# A minibinder for a Methylovirgula lytic transglycosylase domain-containing protein

The surface covered by the binder ran from a short helix bearing a valine and an arginine, across the adjoining loop, to a patch rich in tyrosines. It belonged to a lytic transglycosylase domain-containing protein from Methylovirgula, and the binder was a helical miniprotein of 66 residues. All structures and effects described here came from computation, with nothing measured at the bench.

Target sequence: MTSPLPRSIIVGIAATLLCSAAAATQSHASNFDLLIARYAHRHGIPEHLLHRLIAKESGYNAAACTRRYYGLMQITYVTARGMGYHGTPRGLLDPEVNLTYGVPYLANAYRLSGGSESRALRLYSSGYYNTAKRRHMLNEMRNAASPTLEKPASPQTVAR

Starting binder: MSEEKRRRRENMSYGTEMALKNFKEEGIIEILSSEDVSENNQQFISDVLDEYFDSPEELKEFLREL

Predicted starting complex, target first:
Amino acid sequence: MTSPLPRSIIVGIAATLLCSAAAATQSHASNFDLLIARYAHRHGIPEHLLHRLIAKESGYNAAACTRRYYGLMQITYVTARGMGYHGTPRGLLDPEVNLTYGVPYLANAYRLSGGSESRALRLYSSGYYNTAKRRHMLNEMRNAASPTLEKPASPQTVAR
Amino acid sequence: MSEEKRRRRENMSYGTEMALKNFKEEGIIEILSSEDVSENNQQFISDVLDEYFDSPEELKEFLREL
């Protein structure tokens, strides 16, 4: 698995002037790897897909803010609101907030892709509404509150 | 009436569709012209208008039909 160049280039240490994203970037692998694994598992997508997206979108820079795109997954404020977010636009620079509202959006794209990571990345970028409509899958799309609808991730049927 | 924005509305993303649906269900359409709009809703409205609509009136009409 060849690592994309962005990981090396993006690790630039621009610590003092901006938000704590520089510190997060410096401890990048340990902090984001655990979060990425957790959110990918929670939403039923491959960890590799989420890593590919984050590398492509922000180069793992949680402070990335370009026009109307925010954070690790470069989600827009409008899309985050569509996924159930009610905080401020800048709140999307928090890695956990970004993943909370961005990963369900990517998971929808992955579901529509039929398991193709490359197609999921394209659907994520294009916004996939018309694809979901044509496939009669609009009512299968999820948002951030839908984790209660994820198949019992813990197969422990404690209530048994 | 901008042709580019009309085309963008025809290709609106799932995220934007849900955001507008949520907004309609949460807020009163009249809020679009009200002085008492929260900063977060002001930013949301601004982002939607910049991308998809020529005027708040257009957005209100779209929401009524949504």

The binder made contact mainly through its second and fourth helices. From the second, Tyr14 lay against the target's Tyr105, Tyr128, Tyr129, Leu138 and Met141, with a main-chain hydrogen bond to Gly127. The binder's Thr16, Ala19, Phe44 and Val48 gathered around the target's Val78, while its Asn22, Asn40 and Asn41 hydrogen-bonded to the target's Arg81 and the nearby loop.

Each trial applied swaps to the binder and was compared with the reference, the best design up to that point.

## Trial 1: Gly15→Leu + Glu26→Gln + Asn40→Gln + Asn41→Tyr

The predicted effect of these swaps was strongly negative. Gly15 had grazed the target's Val78, Thr79, Gly82 and Tyr105, and Glu26 had lain near Arg81 and His86. Asn40 had hydrogen-bonded to the backbone of the target's His86 and Gly87, and Asn41 to Arg81. The variant could not be placed reliably. Crowding by the leucine or disruption of those bonds could have been responsible.

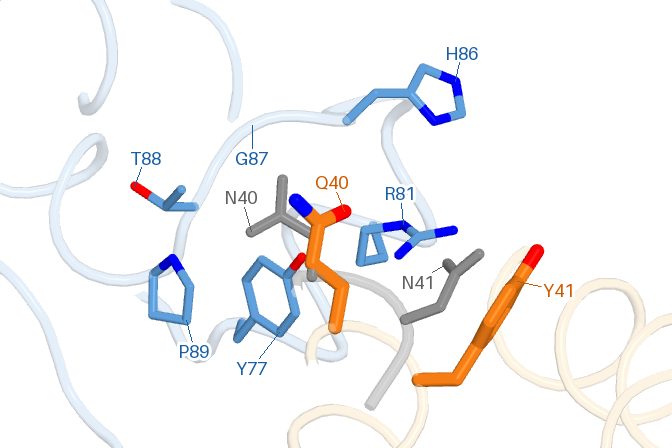
Asn40→Gln + Asn41→Tyr near the target's Arg81, His86 and Gly87, with old side chains in gray, new ones in orange and target residues in blue. The close-ups each come from a single predicted structure, whose polar contacts are dashed; the description keeps to bonds found in a majority of the models.

## Trial 2: Glu17→Gln + Ser33→Asp + Asn41→Asp + Glu65→Lys

Together these had a positive predicted effect, and the variant became the reference. Asp41, in the fourth helix, formed a salt bridge with the target's Arg81 where asparagine had offered a hydrogen bond. Gln17 rested on the target's Tyr129 as glutamate had, but without the charge. Positions 33 and 65 stayed clear of the target, and the binder's Asp47 lost its contact with Arg68. The salt bridge was a plausible contributor, though never tested alone.

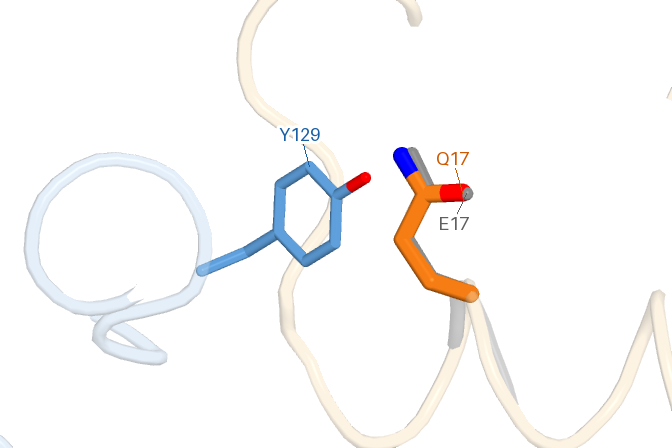
Glu17→Gln beside the target's Tyr129.

## Trial 3: Ser13→Phe + Asn22→Glu + Gln43→Arg + Phe44→Met

This set gave a large negative predicted effect. Phe13, in the loop before the second helix, extended serine's contact with the target's Gly127 to Ser125 and Ser126, but the binder's Tyr14 lost its main-chain bond to Gly127. Glu22 gave up the hydrogen bond to Arg81's backbone, probably because a carboxylate cannot donate one. Arg43 left the target's Tyr77 and Pro89 to bond with Tyr70, while Met44 stayed on Val78 and Arg81. The new contacts apparently did not repay the losses.

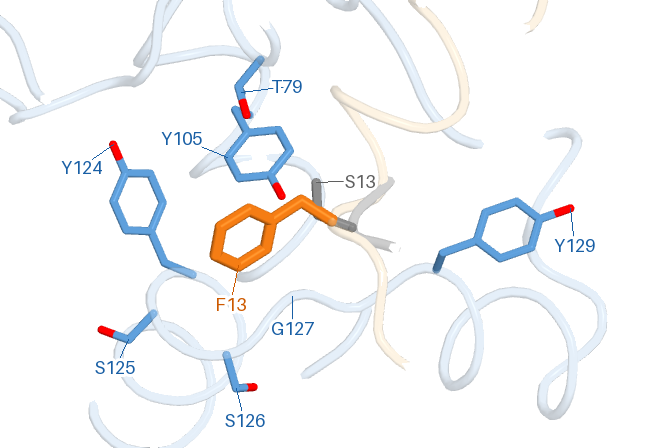
Ser13→Phe near the target's Ser125, Ser126 and Gly127.

## Trial 4: Gln17→Glu

Restoring glutamate was negative in the prediction, so Gln17 stayed. Both side chains lay against the target's Tyr129, and the contacts did not explain the difference. A neutral amide may be easier than a carboxylate to shield from water beside an aromatic ring. This reversal suggested that Gln17 had supplied some of the gain in trial 2.

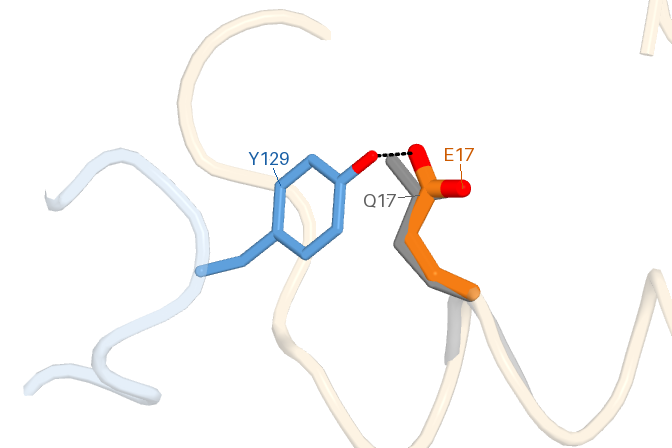
Gln17→Glu next to the target's Tyr129.

## Trial 5: Val48→Tyr

Tyrosine here had a sharply negative predicted effect. Val48, in the fourth helix, had made a compact hydrophobic contact with the target's Val78, and its replacement left no trustworthy model of the complex. The ring was probably too large for that space.

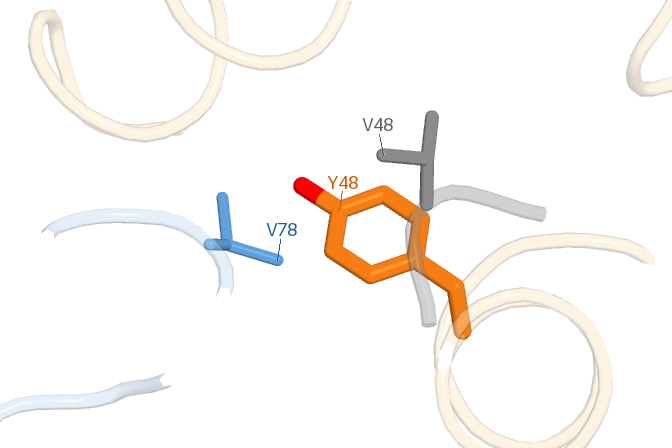
Val48→Tyr by the target's Val78.

## Trial 6: Gly15→Thr

The prediction for threonine was heavily negative. Where glycine had only brushed the surface, Thr15 pressed on the target's Gly82 and Met83, and the binder's Glu51 reached Arg68. However, Ser13 came off the target's Gly127, and Tyr14 lost both its Tyr105 contact and its bond to Gly127. The added side chain seemed to wedge the start of the second helix away from the target.

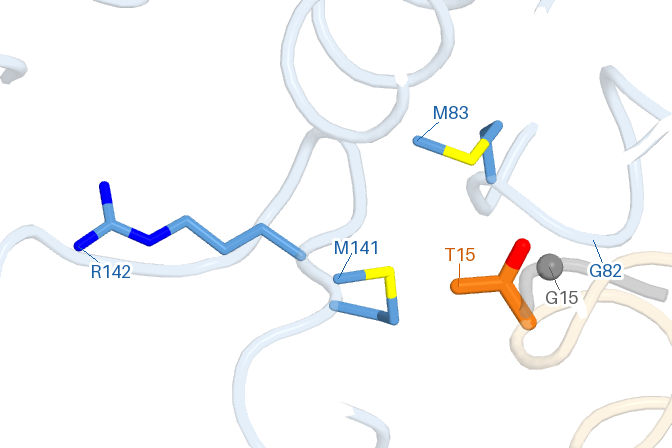
Gly15→Thr near the target's Gly82 and Met83, with the old binder superposed on the new pose.

## Trial 7: Asn22→Lys + Val48→Tyr

This pair had a strongly negative predicted effect. Asn22 had bonded to the backbone of the target's Arg81 and Val48 had touched Val78, but the variant found no convincing placement. Lysine might be unwelcome beside an arginine, yet Tyr48 alone had done similar damage, so little could be learned about Lys22.

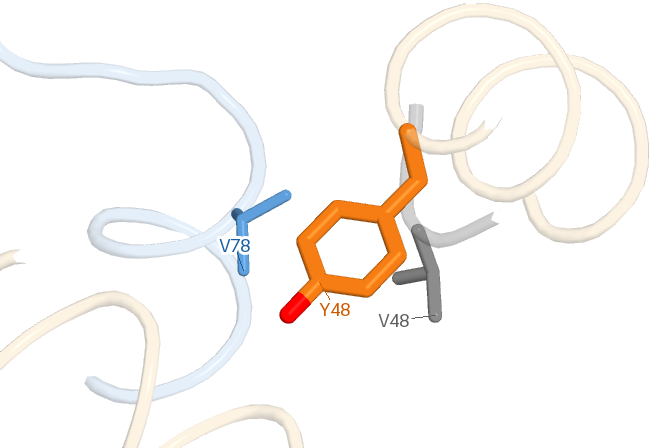
Val48→Tyr alongside the target's Val78.

## Trial 8: Gly15→Val

A large negative effect was predicted for valine. It turned glycine's light touch into packing against the target's Thr79, Gly82, Met83 and Tyr105, while the binder's Phe44 gained Tyr77 and its Asp47 gained Arg68. Yet Ser13 and Tyr14 lost the same contacts as with threonine. Since polar and nonpolar side chains of similar shape behaved alike, bulk was the likely problem, which would also fit the leucine in trial 1.

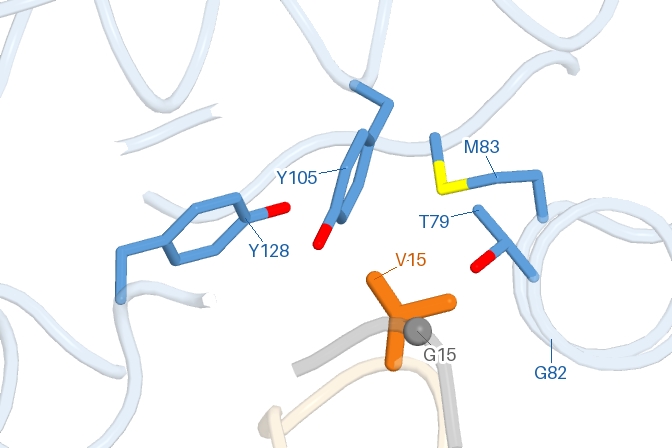
Gly15→Val among the target's Thr79, Gly82, Met83 and Tyr105.

## Trial 9: Thr16→Ser + Gln42→Arg

The predicted effect was positive, and both swaps entered the reference. Thr16 had leaned on the target's Val78, whereas the smaller serine only skimmed Val78 and Thr79. Position 42, in the fourth helix, had no lasting target contact before or after. Removing a methyl group may have let the second helix settle, but the contacts offered no clear explanation, and neither swap was isolated.

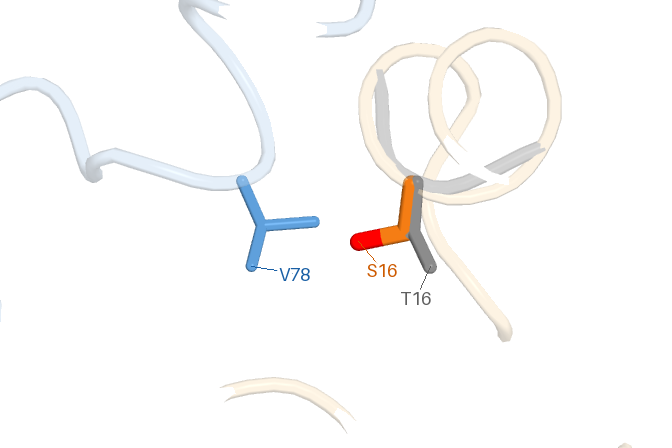
Thr16→Ser close to the target's Val78.

## Trial 10: Gln17→Tyr + Asn40→Ile + Asp47→Gln + Asp50→Glu

In combination these were predicted to be strongly negative. In the reference, Asn40 had hydrogen-bonded to the target's Arg81 and the backbone of His86. Isoleucine lost those bonds and simply lay against Gly87 and Thr88. Tyr17 stayed on the target's Tyr129, Gln47 firmed up a faint contact with Tyr77, and Glu50 paired with Arg67 where aspartate had paired with Arg68.

Elsewhere, the binder's Asn22 lost its bond to Arg81, Gln43 left Tyr77, Glu51 reached Arg68, and Arg8 came close to the like-charged Arg68. The weakened polar network was a reasonable suspect, though no single swap could be blamed.

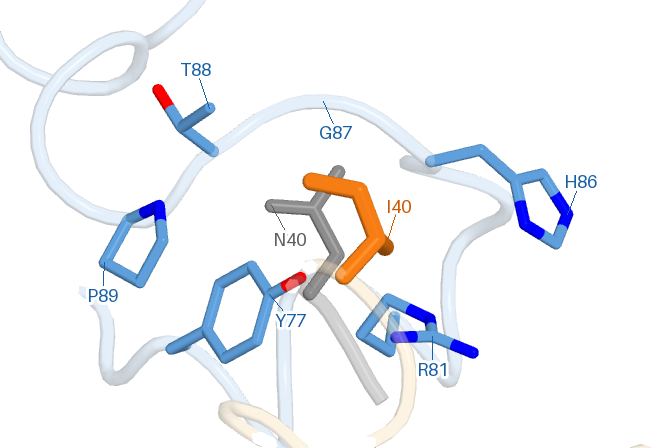
Asn40→Ile near the target's Arg81, His86, Gly87 and Thr88.

## Trial 11: Tyr14→Ile + Phe23→Glu + Gln43→Val + Asp47→Tyr

The computed effect was negative by a wide margin. No dependable pose emerged, leaving only the old contacts to reason from. Tyr14 had spread across the target's tyrosine patch, which a shorter, branched isoleucine would probably cover poorly. Gln43 had rested on the target's Tyr77, while Phe23 and Asp47 had been at the fringe, near Arg81 and Arg68 respectively. Any of these swaps could have contributed.

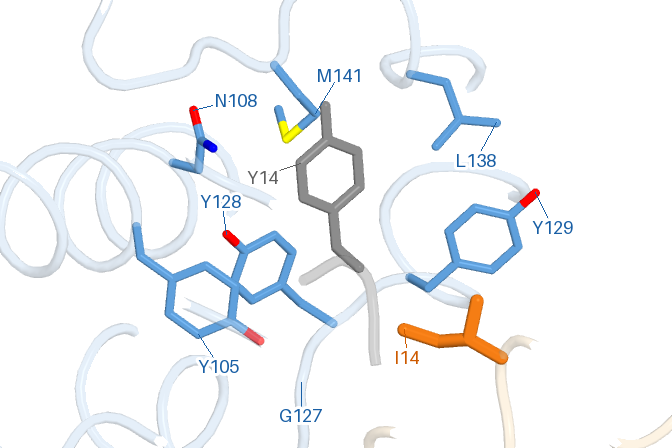
Tyr14→Ile by the target's Tyr105, Tyr128 and Tyr129, with the variant superposed on the earlier design's pose.

## Trial 12: Glu10→Asp + Gln17→Asn + Ala19→Val + Asp41→Phe

These swaps produced a large negative predicted effect. Glu10 had made a backbone hydrogen bond to the target's Asn130, Gln17 had met Tyr129, and Ala19 had fitted against Val78 and Arg81. The variant's position was too uncertain to interpret. Phe41 could not keep aspartate's salt bridge to Arg81, and Val19 may have crowded a tight spot, but their shares remained unknown.

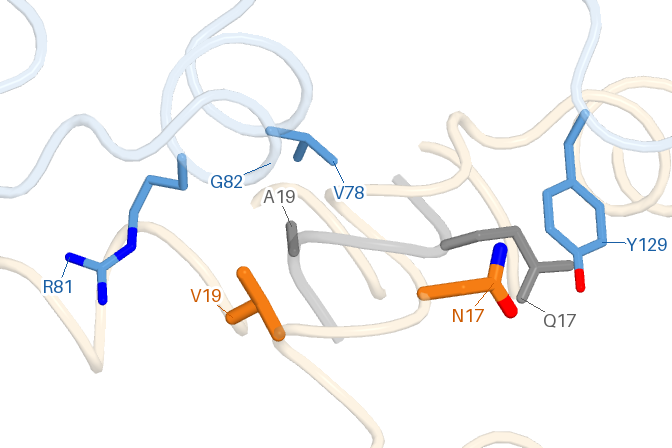
Ala19→Val + Gln17→Asn near the target's Val78, Arg81 and Tyr129.

## Trial 13: Phe44→Met

On its own, methionine had a negative predicted effect. It kept phenylalanine's contacts with the target's Val78 and Arg81 and added Tyr77, but the binder's Asn22 lost its bond to Arg81's backbone. A flat, rigid ring may support the arginine better than a flexible chain does.

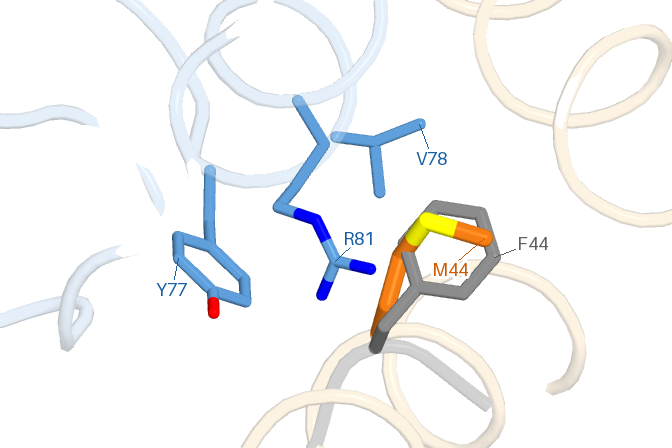
Phe44→Met against the target's Tyr77, Val78 and Arg81.

## Trial 14: Tyr14→Phe + Glu51→Asp

The predicted effect was essentially neutral, and the reference was retained. Phe14 preserved tyrosine's packing and its main-chain bond to the target's Gly127, suggesting that the ring mattered more than the hydroxyl. Asp51 formed a salt bridge with the target's Arg68 that glutamate had lacked, and the binder's Asp47 gained a backbone bond there. These additions brought no net benefit, although opposing effects of the swaps could have cancelled.

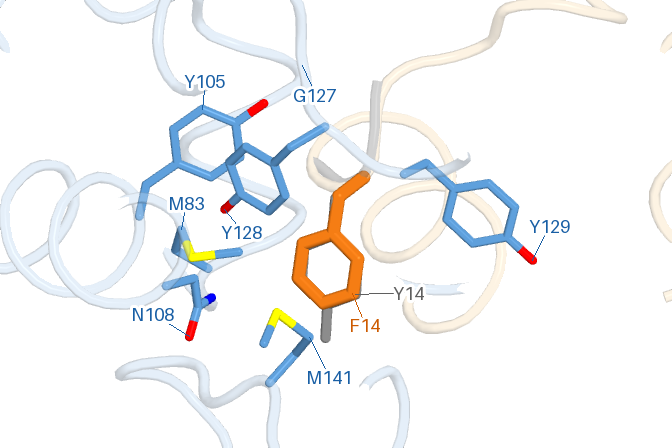
Tyr14→Phe among the target's Tyr105, Gly127, Tyr128, Tyr129 and Met141.

## Trial 15: Asn22→Trp

With tryptophan, the predicted effect was deeply negative. Asparagine's bond to the backbone of the target's Arg81 disappeared, and the indole scarcely reached Arg81 and Gly82. The binder's Asn40 also lost its bonds to Arg81 and His86. Considered with the glutamate and lysine variants, this suggested a site suited to a small, neutral hydrogen-bond donor.

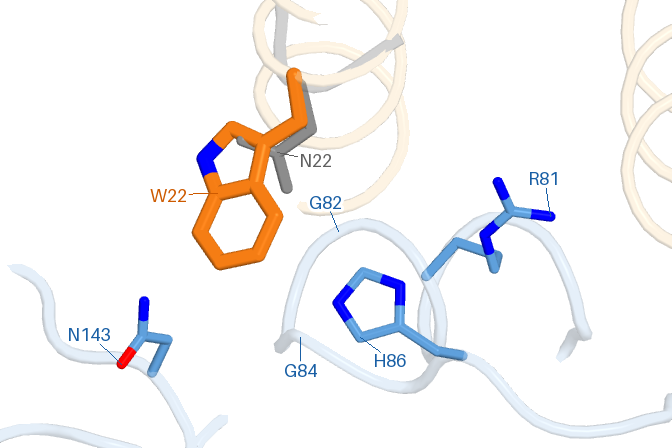
Asn22→Trp beside the target's Arg81, Gly82 and His86.

## Trial 16: Ile28→Gly

Glycine gave a positive predicted effect and was carried forward. Position 28, in the third helix, had no persistent target contact with either residue. The binder's Phe44 gained contact with the target's Tyr77, while its Asn40 lost a backbone bond to Arg81. A small adjustment between the binder's helices was conceivable, but the contacts did not account for the gain.

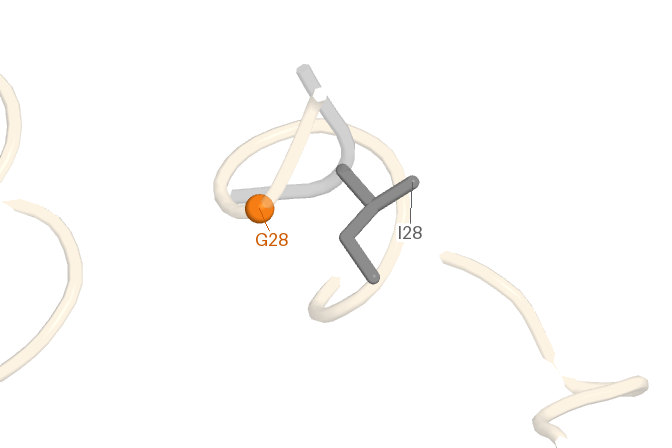
Ile28→Gly, with no target residue near enough to be drawn.

## The resulting design

The best design came from trial 16 and carried Thr16→Ser + Glu17→Gln + Ile28→Gly + Ser33→Asp + Asn41→Asp + Gln42→Arg + Glu65→Lys. Its predicted improvement over the start was large, and its interface was modelled with confidence. In that model, the binder's Glu26 joined Asp41 in pairing with the target's Arg81 and also hydrogen-bonded to His86.

Final binder: MSEEKRRRRENMSYGSQMALKNFKEEGGIEILDSEDVSENDRQFISDVLDEYFDSPEELKEFLRKL

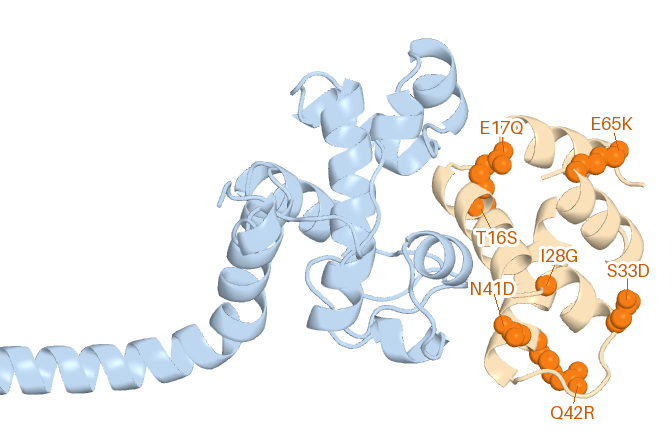
The whole final complex, with the target in pale blue, the binder in pale orange and side chains that differ from the start as orange spheres.

## What this target wants from a binder

At the target's tyrosine patch, the predictions favored an aromatic ring at binder position 14, with its main chain bonded to Gly127. Glycine at 15 appeared to permit that close approach, and neutral glutamine at 17 was preferred to glutamate against Tyr129.

Around the target's Val78, they favored phenylalanine at binder position 44 and compact valine at 48. Small residues at 16 and 19 fitted the same picture, though they were only changed alongside others. At the target's Arg81 and the adjoining loop, the best model used asparagines at binder positions 22 and 40 for backbone hydrogen bonds and carboxylates at 26 and 41 for the charge, with the most direct evidence for Asn22.

The predictions argued against a side chain at 15, large rings at 22 or 48, and methionine at 44. Extra contacts, including those with the target's Arg68, did not compensate when the bonds to Gly127 or Arg81 were lost from Tyr14 or Asn22.